# Substitutions in a minibinder against a Margulisiibacteriota toxin

The target was a toxin from unclassified Candidatus Margulisiibacteriota.

Target sequence, possibly a single domain: MKYTFSTHFLERLEERNISIEDVAALVYGEVDTIIVPSKTDEEIYLRLGFIRGKGLAVIVNRVTGVLVTVRRMRTNEERLF

Starting minibinder: EIEEAIRELVELLASGAPREEKEERFREIISRYPEEIAEYLEFIFEIFGRLAEISPEIARRKLEQLKAELQ

In silico complex, binder last:
């Protein structure tokens, strides 16, 4: 699936010093990932995974294919693994 | 190998070439790789294109980060 990026996603990627290669691995790589639907928006889901020992979360609009934002995994999300 | 593919992409992104020329050279690069690798490279190439539109400085810093990761 081909994805696009919101300006917000790109700004968070830089602001949070998240590696572009790590995000690519989370989205396209063969890593253990968990998909969590948004409770408040039917179009939104989270893709969670660990890359090089770092827990990452990418927020995705499944209808448009837009990567909305990116951040480190939260403690309650880490427990899902 | 995907690391070799990423190195070619980094050299292209660092080249200073006009956007149209970068796009042509990018298509040449990915034509030499399996589709799985090409999709991975395309994801990265598009991010850098969008970063450069927002701020060339941000794109430059992220490119430096990617270069360091390949060392």
């Amino acid at each position: 699936m081909k994805y696009t990026f919101s300006t917000h996603f790109l700004e968070r990627l830089e602001e949070r010093n998240i590696s572009i290669e790590d995000v690519a691995a989370l989205v396209y790589g063969e890593v253990d990932t968990i998909i969590v639907p948004s409770k408040t928006d039917e179009e939104i889901y989270l893709r969670l995974g660990f890359i090089r020992g770092k827990g990452l979360a990418v927020i995705v609009n499944r209808v448009t294919g837009v990567l909305v934002t990116v951040r480190r995994m939260r403690t309650n999300e880490e427990r899902l693994f | 190998e995907i690391e070799e593919a990423i190195r070619e992409l980094v050299e292209l992104l660092a080249s200073g070439a006009p956007r149209e020329e970068k796009e042509e050279r990018f298509r040449e690069i990915i034509s030499r790789y399996p589709e799985e690798i090409a999709e991975y490279l395309e994801f990265i190439f598009e991010i850098f294109g969008r970063l450069a539109e927002i701020s060339p400085e941000i794109a430059r810093r992220k490119l430096e980060q990617l270069k360091a990761e390949l060392q």

All structures and binding effects described here were computed, and would need to be confirmed by experiment.

## 1. Leu51Trp+Gln65Leu

In the starting binder, Leu51 of helix 3 rested against target Leu10, while Gln65 of helix 4 only grazed target Asn17, Ile18 and Ser19. Predicted binding of the double mutant was far weaker. No reliable complex could be modelled, so the contacts offered no explanation, and neither substitution could be blamed individually.

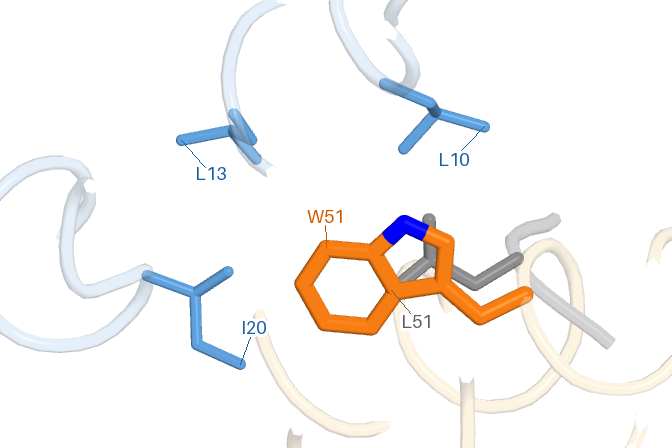
Binder substitution Leu51Trp, with the old side chain in gray, the new one in orange, and target Leu10, Leu13 and Ile20 in blue. In every panel, a dashed line is a polar contact in that particular model; the text goes by what most predictions agree on, which may be fewer bonds.

## 2. Arg50Ile+Arg61Lys

Binder Arg50, in helix 3, hydrogen-bonded to target Thr7 and the Phe5 backbone and lay against Leu10. Binder Arg61, in helix 4, formed a salt bridge with target Glu14. The mutant greatly underperformed the parent in silico and could not be placed on the target with confidence. Isoleucine cannot supply arginine's side-chain hydrogen bonds, which may have contributed, but the substitutions were not separated.

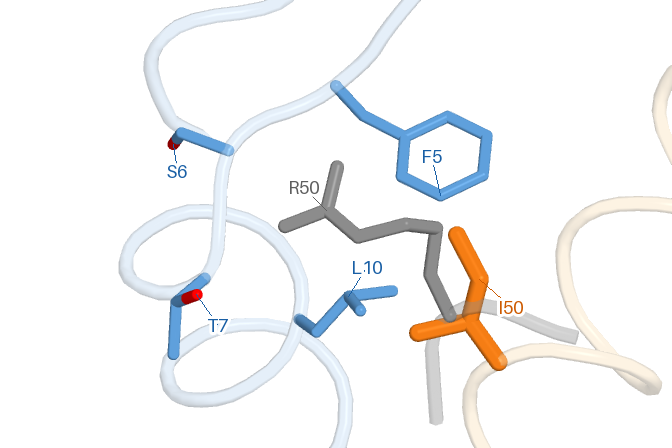
Arg50Ile beside target Phe5, Ser6, Thr7 and Leu10.

## 3. Arg50Met

Binder Arg50, the hydrogen-bond partner of target Phe5 and Thr7, was next replaced alone. The substitution was predicted to impair binding. Methionine made nonpolar contact with target Phe5 and Leu10 but formed no hydrogen bonds, suggesting that a long side chain was insufficient without the polar guanidinium group.

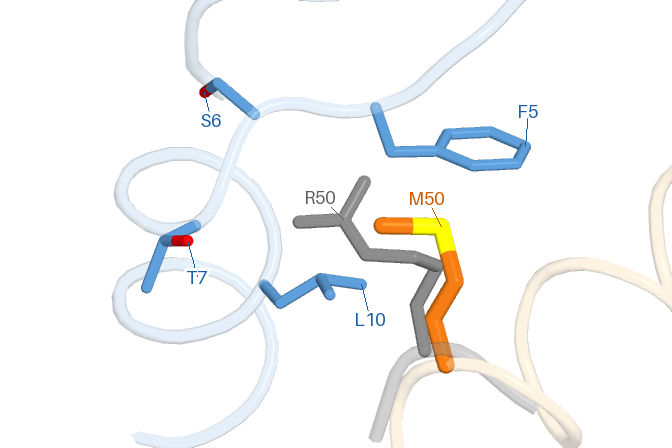
Arg50Met with target Phe5, Ser6, Thr7 and Leu10.

## 4. Ile2Leu+Tyr40Gln

Binder Ile2, in helix 1, had no persistent contact with the target, and Tyr40, in helix 3, touched target Ala24. Predicted binding was far stronger, and this mutant became the parent.

Leu2 likewise found no steady partner, whereas Gln40 reached target Tyr28 as well as Ala24. Binder Glu36 now met target Glu30 and hydrogen-bonded to its backbone, and binder Ile6 met target Glu21. Binder Phe43 and Ile54 drew away from target Val27 and Leu10, respectively. The slimmer glutamine may have let this end of helix 3 settle closer, although a contribution from Leu2 could not be excluded.

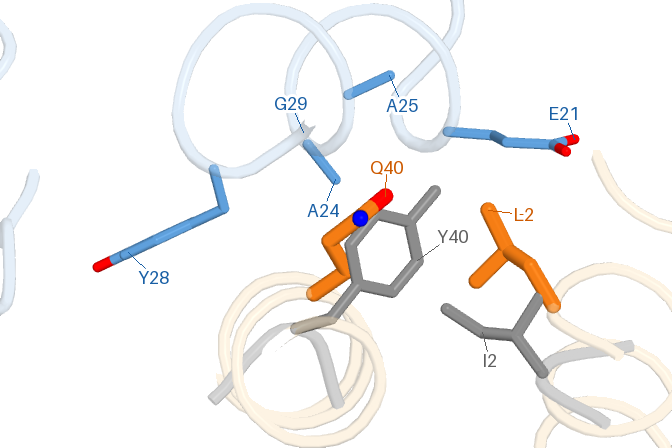
Ile2Leu+Tyr40Gln, shown with target Glu21, Ala24, Ala25, Tyr28 and Gly29.

## 5. Ile6Lys

In the new parent, Ile6 of helix 1 leaned on target Glu21. The lysine mutant underperformed in silico. Lys6 formed a salt bridge with that glutamate, but binder Glu36 lost its contact with target Glu30, including the backbone hydrogen bond. The new ion pair apparently did not compensate for the change elsewhere.

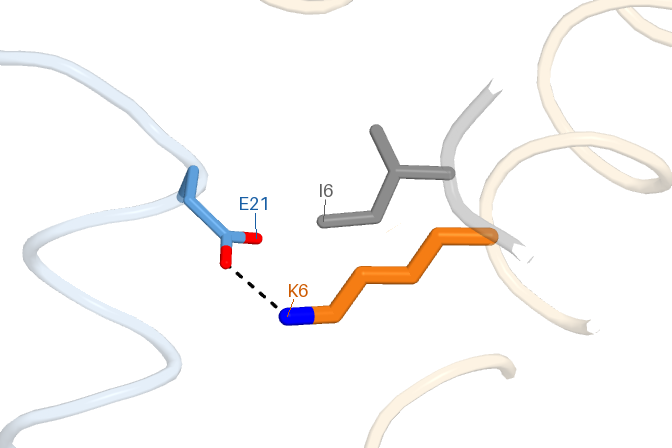
Ile6Lys next to target Glu21.

## 6. Lys62Asn+Glu69Ser

Both positions lay in binder helix 4. Lys62 hydrogen-bonded to the backbone of target Ile18 and touched Ile20. Glu69 hydrogen-bonded to target Ser19 and paired with target Arg52, but sat near the like-charged Glu21. Together, the substitutions were predicted to impair binding.

Asn62 stayed on target Ile20 and hydrogen-bonded to Glu14, while Ser69 hydrogen-bonded to target Glu21. Binder Leu51 parted from target Leu10. The shorter side chains may have traded their original partners for less useful ones, though their separate effects were unresolved.

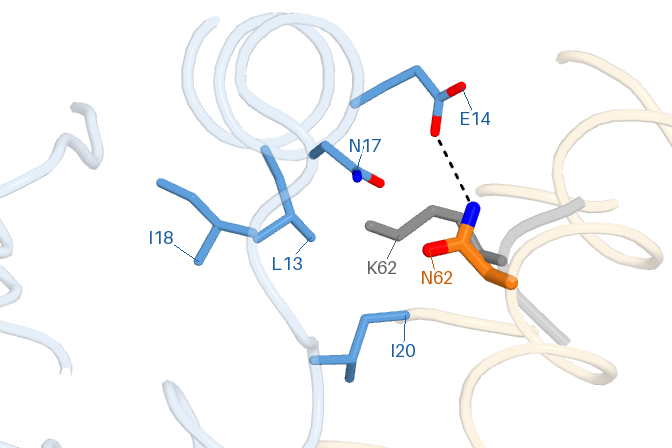
Lys62Asn among target Leu13, Glu14, Asn17, Ile18 and Ile20.

## 7. Ile47Ala+Arg50Thr

Binder Ile47, in helix 3, sat in a hydrophobic patch formed by target Phe5, Leu10, Leu13 and Ile20. One turn along, Arg50 hydrogen-bonded to target Phe5 and Thr7. Predicted binding of the mutant was weaker than that of the parent.

Ala47 kept only target Phe5 and Ile20, and Thr50 only Leu10. Binder Phe43, Ile44 and Ile54 picked up contacts, but these presumably failed to offset the thinner packing and missing hydrogen bonds. The share due to Ala47 was not isolated.

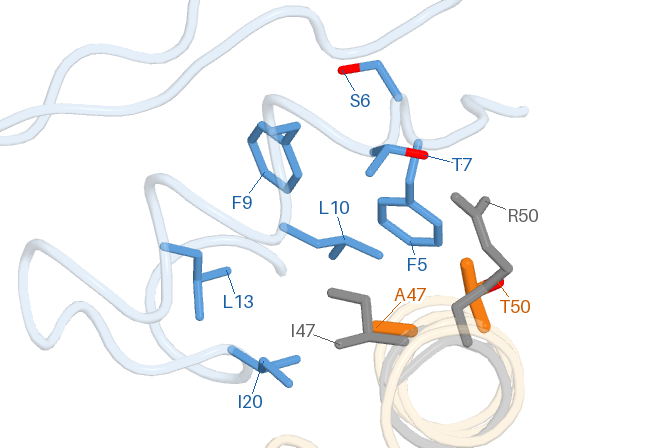
Ile47Ala+Arg50Thr with target residues including Phe5, Thr7, Leu10, Leu13 and Ile20.

## 8. Ile54Arg

Binder Ile54, late in helix 3, made only glancing contact with target Thr7 and Leu10. Arginine left predicted binding essentially unchanged, and the parent was retained. Arg54 formed a salt bridge with target Glu11, while binder Leu51 lost touch with target Leu10. These changes may have cancelled, or a salt bridge at the rim may have been worth little.

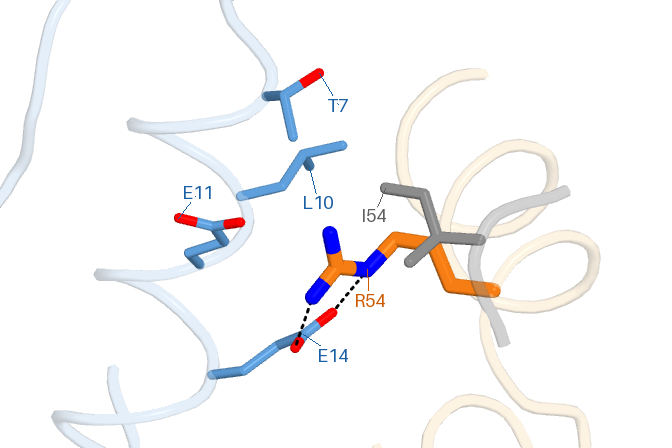
Ile54Arg near target Thr7, Leu10, Glu11 and Glu14.

## 9. Lys62Gln

Binder Lys62, which contacted target Ile20 and the Ile18 backbone, was now changed alone. The mutant performed on a par with the parent in silico and was not carried forward. Gln62 remained against target Ile20 and hydrogen-bonded to Glu14 instead, while binder Ile47 and Leu51 lost target Leu13 and Leu10, respectively. A positive charge thus seemed dispensable at this position.

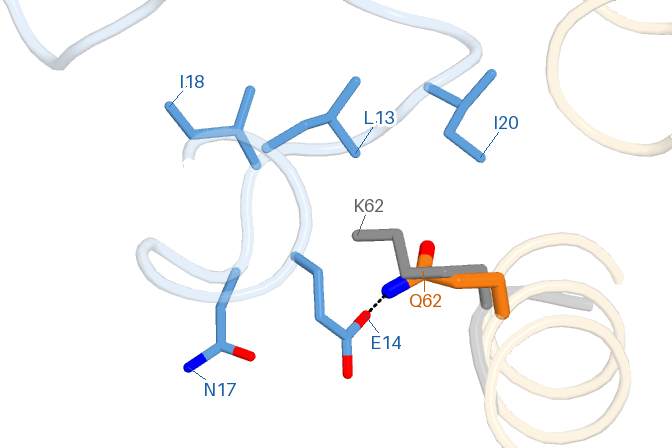
Lys62Gln with target Leu13, Glu14, Asn17, Ile18 and Ile20.

## 10. Ile44Ala

Binder Ile44, in helix 3, lay across target Ile20 and Ala24. With alanine in its place, predicted binding was much weaker. Ala44 scarcely reached target Ile20 and no longer met Ala24. Truncation probably left a gap in the hydrophobic interface, which a new hydrogen bond from binder Lys62 to the backbone of target Leu13 could not make up for.

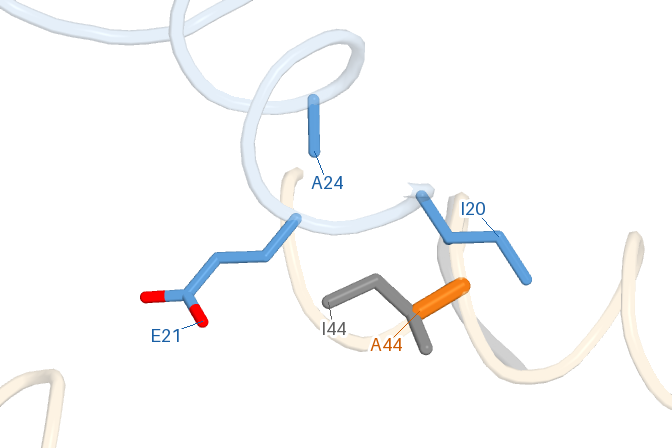
Ile44Ala opposite target Ile20, Glu21 and Ala24.

## 11. Ile47Trp

This substitution enlarged binder Ile47, which was nestled among target Phe5, Leu10, Leu13 and Ile20. It was predicted to impair binding severely. Trp47 kept these partners except Leu10. Binder Phe43 exchanged target Phe9 for Ile20, and binder Ile44 and Ile6 lost target Ala24 and Glu21, respectively. The indole was probably too bulky for the patch and displaced its neighbours.

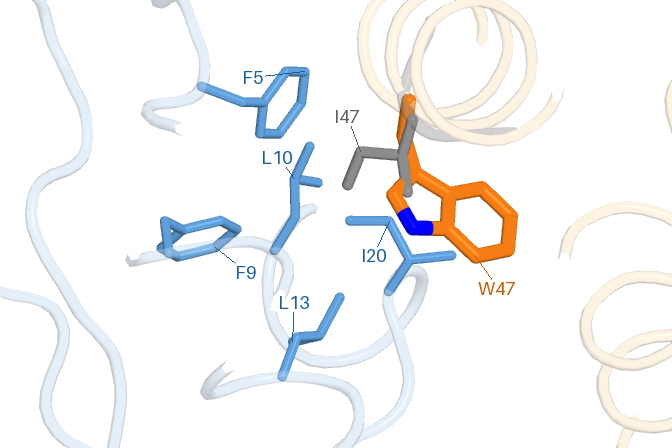
Ile47Trp among target Phe5, Phe9, Leu10, Leu13 and Ile20.

## 12. Leu66Asn

Binder Leu66, in helix 4, abutted target Glu21. The mutant underperformed the parent in silico by a wide margin. Asn66 kept the contact and added a hydrogen bond to that glutamate, yet binder Glu36 separated from target Glu30, and binder Gln40 from target Ala24. These distant losses suggested that leucine helped hold the binder's helices in position, a role poorly suited to a small polar residue with low helix propensity.

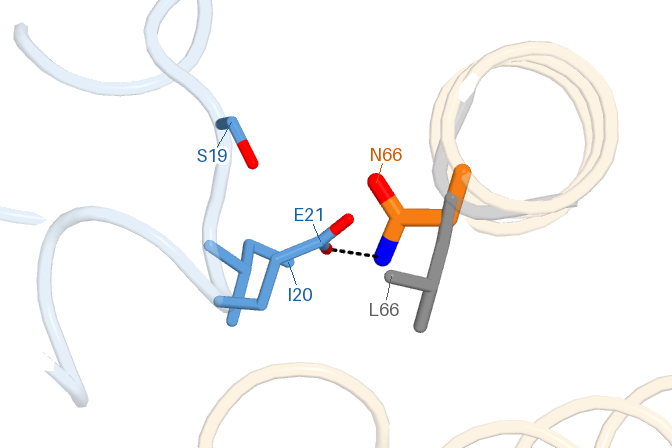
Leu66Asn beside target Ser19, Ile20 and Glu21.

## 13. Glu39Leu

Binder Glu39, early in helix 3, rested on target Tyr28. Leucine was predicted to improve binding, and the mutant became the parent. Leu39 kept the same partner, and binder Glu42 now packed against target Lys2, its salt-bridge partner. A nonpolar side chain probably suited the tyrosine ring better than a carboxylate, which is costly to remove from water.

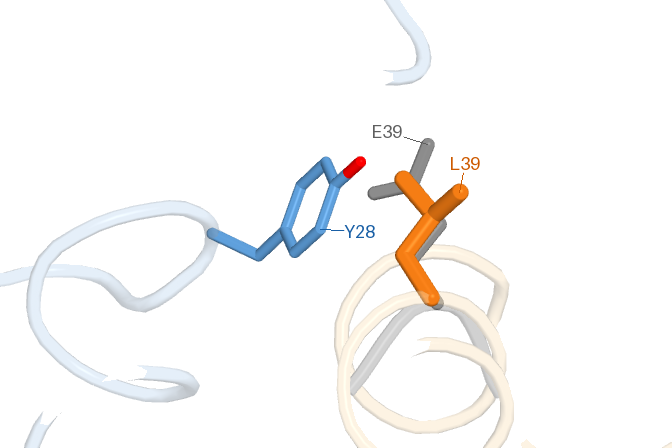
Glu39Leu next to target Tyr28.

## 14. Gln40Leu

The adjacent binder residue, Gln40, contacted target Ala24 and Tyr28. Predicted binding was weaker with leucine here. Leu40 retained those partners, but binder Glu36 lost its packing and backbone hydrogen bond with target Glu30. That interaction had also been absent with Tyr40, suggesting that glutamine supported it better than either more hydrophobic residue.

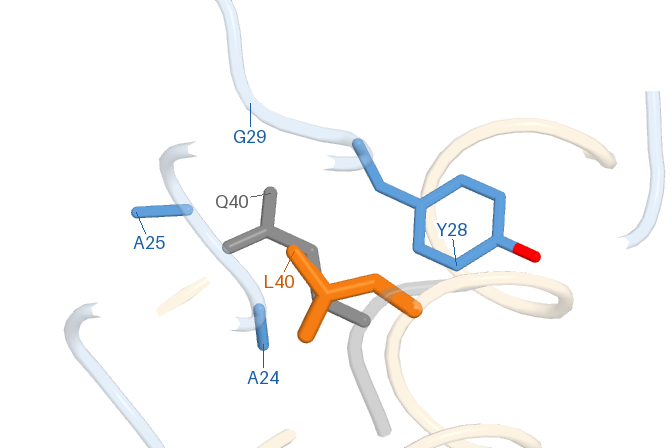
Gln40Leu with target Ala24, Ala25, Tyr28 and Gly29.

## 15. Glu69Leu

Binder Glu69 hydrogen-bonded to target Ser19 and formed a salt bridge with target Arg52, while lying close to the negative charge of target Glu21. The leucine mutant underperformed in silico. Leu69 merely brushed these residues, so any relief of repulsion was probably outweighed by the loss of polar interactions.

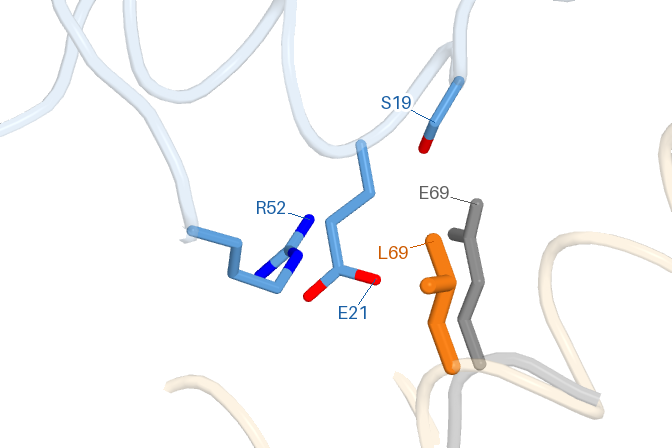
Glu69Leu near target Ser19, Glu21 and Arg52.

## 16. Glu69Arg

This substitution reversed the charge of binder Glu69, which lay among target Ser19, Glu21 and Arg52. Predicted binding was stronger, and the mutant replaced the parent.

Arg69 lay against target Ser19 and formed a salt bridge with Glu21. Binder Lys62 gained a salt bridge with target Glu14, and binder Ile44 reached target Glu21, while binder Ile6, Ile58 and Gln65 lost target Glu21, Glu14 and Asn17, respectively. Unlike leucine, arginine turned a repulsion into an attraction, which plausibly more than repaid the lost pairing with target Arg52.

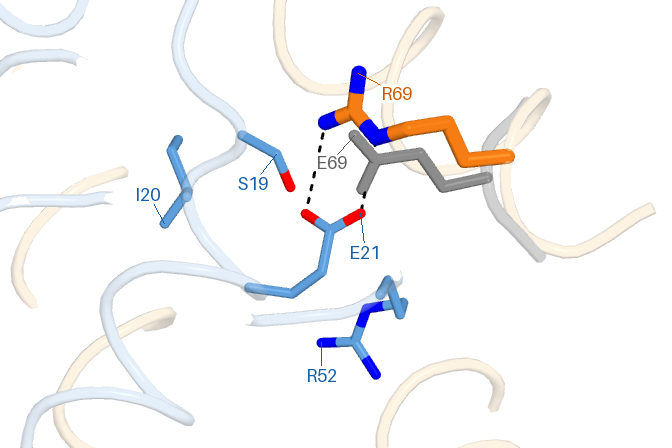
Glu69Arg with target Ser19, Ile20, Glu21 and Arg52.

## The final design

The best design carried Ile2Leu+Glu39Leu+Tyr40Gln+Glu69Arg. Its interface was modelled with confidence, and its predicted binding was far stronger than that of the starting minibinder.

Final sequence: ELEEAIRELVELLASGAPREEKEERFREIISRYPEEIALQLEFIFEIFGRLAEISPEIARRKLEQLKARLQ

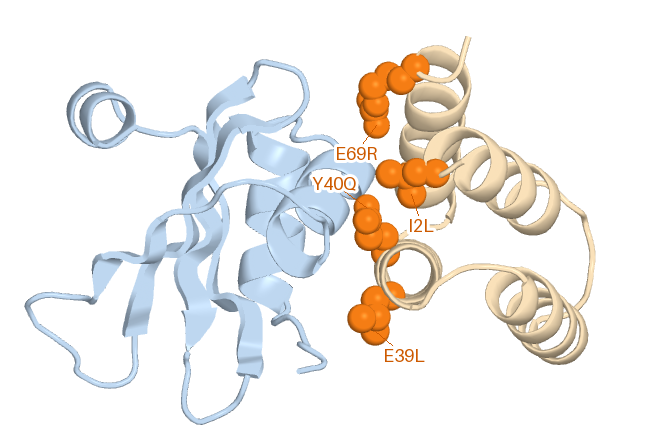
The final complex, with the target in pale blue, the binder in pale orange and the side chains that differ from the start as orange spheres.

## What the predictions favored

Binder helix 3 carried the hydrophobic center of the interface. The predictions favored medium-sized aliphatic residues there: Ile44 over target Ile20 and Ala24, and Ile47 among target Phe5, Leu10, Leu13 and Ile20. Target Tyr28 was better served by leucine than glutamate at binder position 39, whereas position 40 did best with glutamine. Binder Phe43 and Phe48 added aromatic packing, and Glu42 and Glu46 paired with target Lys2, although none of these was varied.

Around this center, the models favored long polar side chains. Binder Arg50 supplied hydrogen bonds to target Thr7 and the Phe5 backbone. On helix 4, Arg69 complemented target Glu21, and Arg61 and Lys62 faced target Glu14, though glutamine was tolerated at 62 in an earlier parent.

The predictions argued against alanine at binder position 44, tryptophan at 47, asparagine at 66, and nonpolar replacements at 40, 50 or 69. They also gave no reward for a new salt bridge or hydrogen bond at positions 6, 54 or 66, where each came at the expense of existing contacts.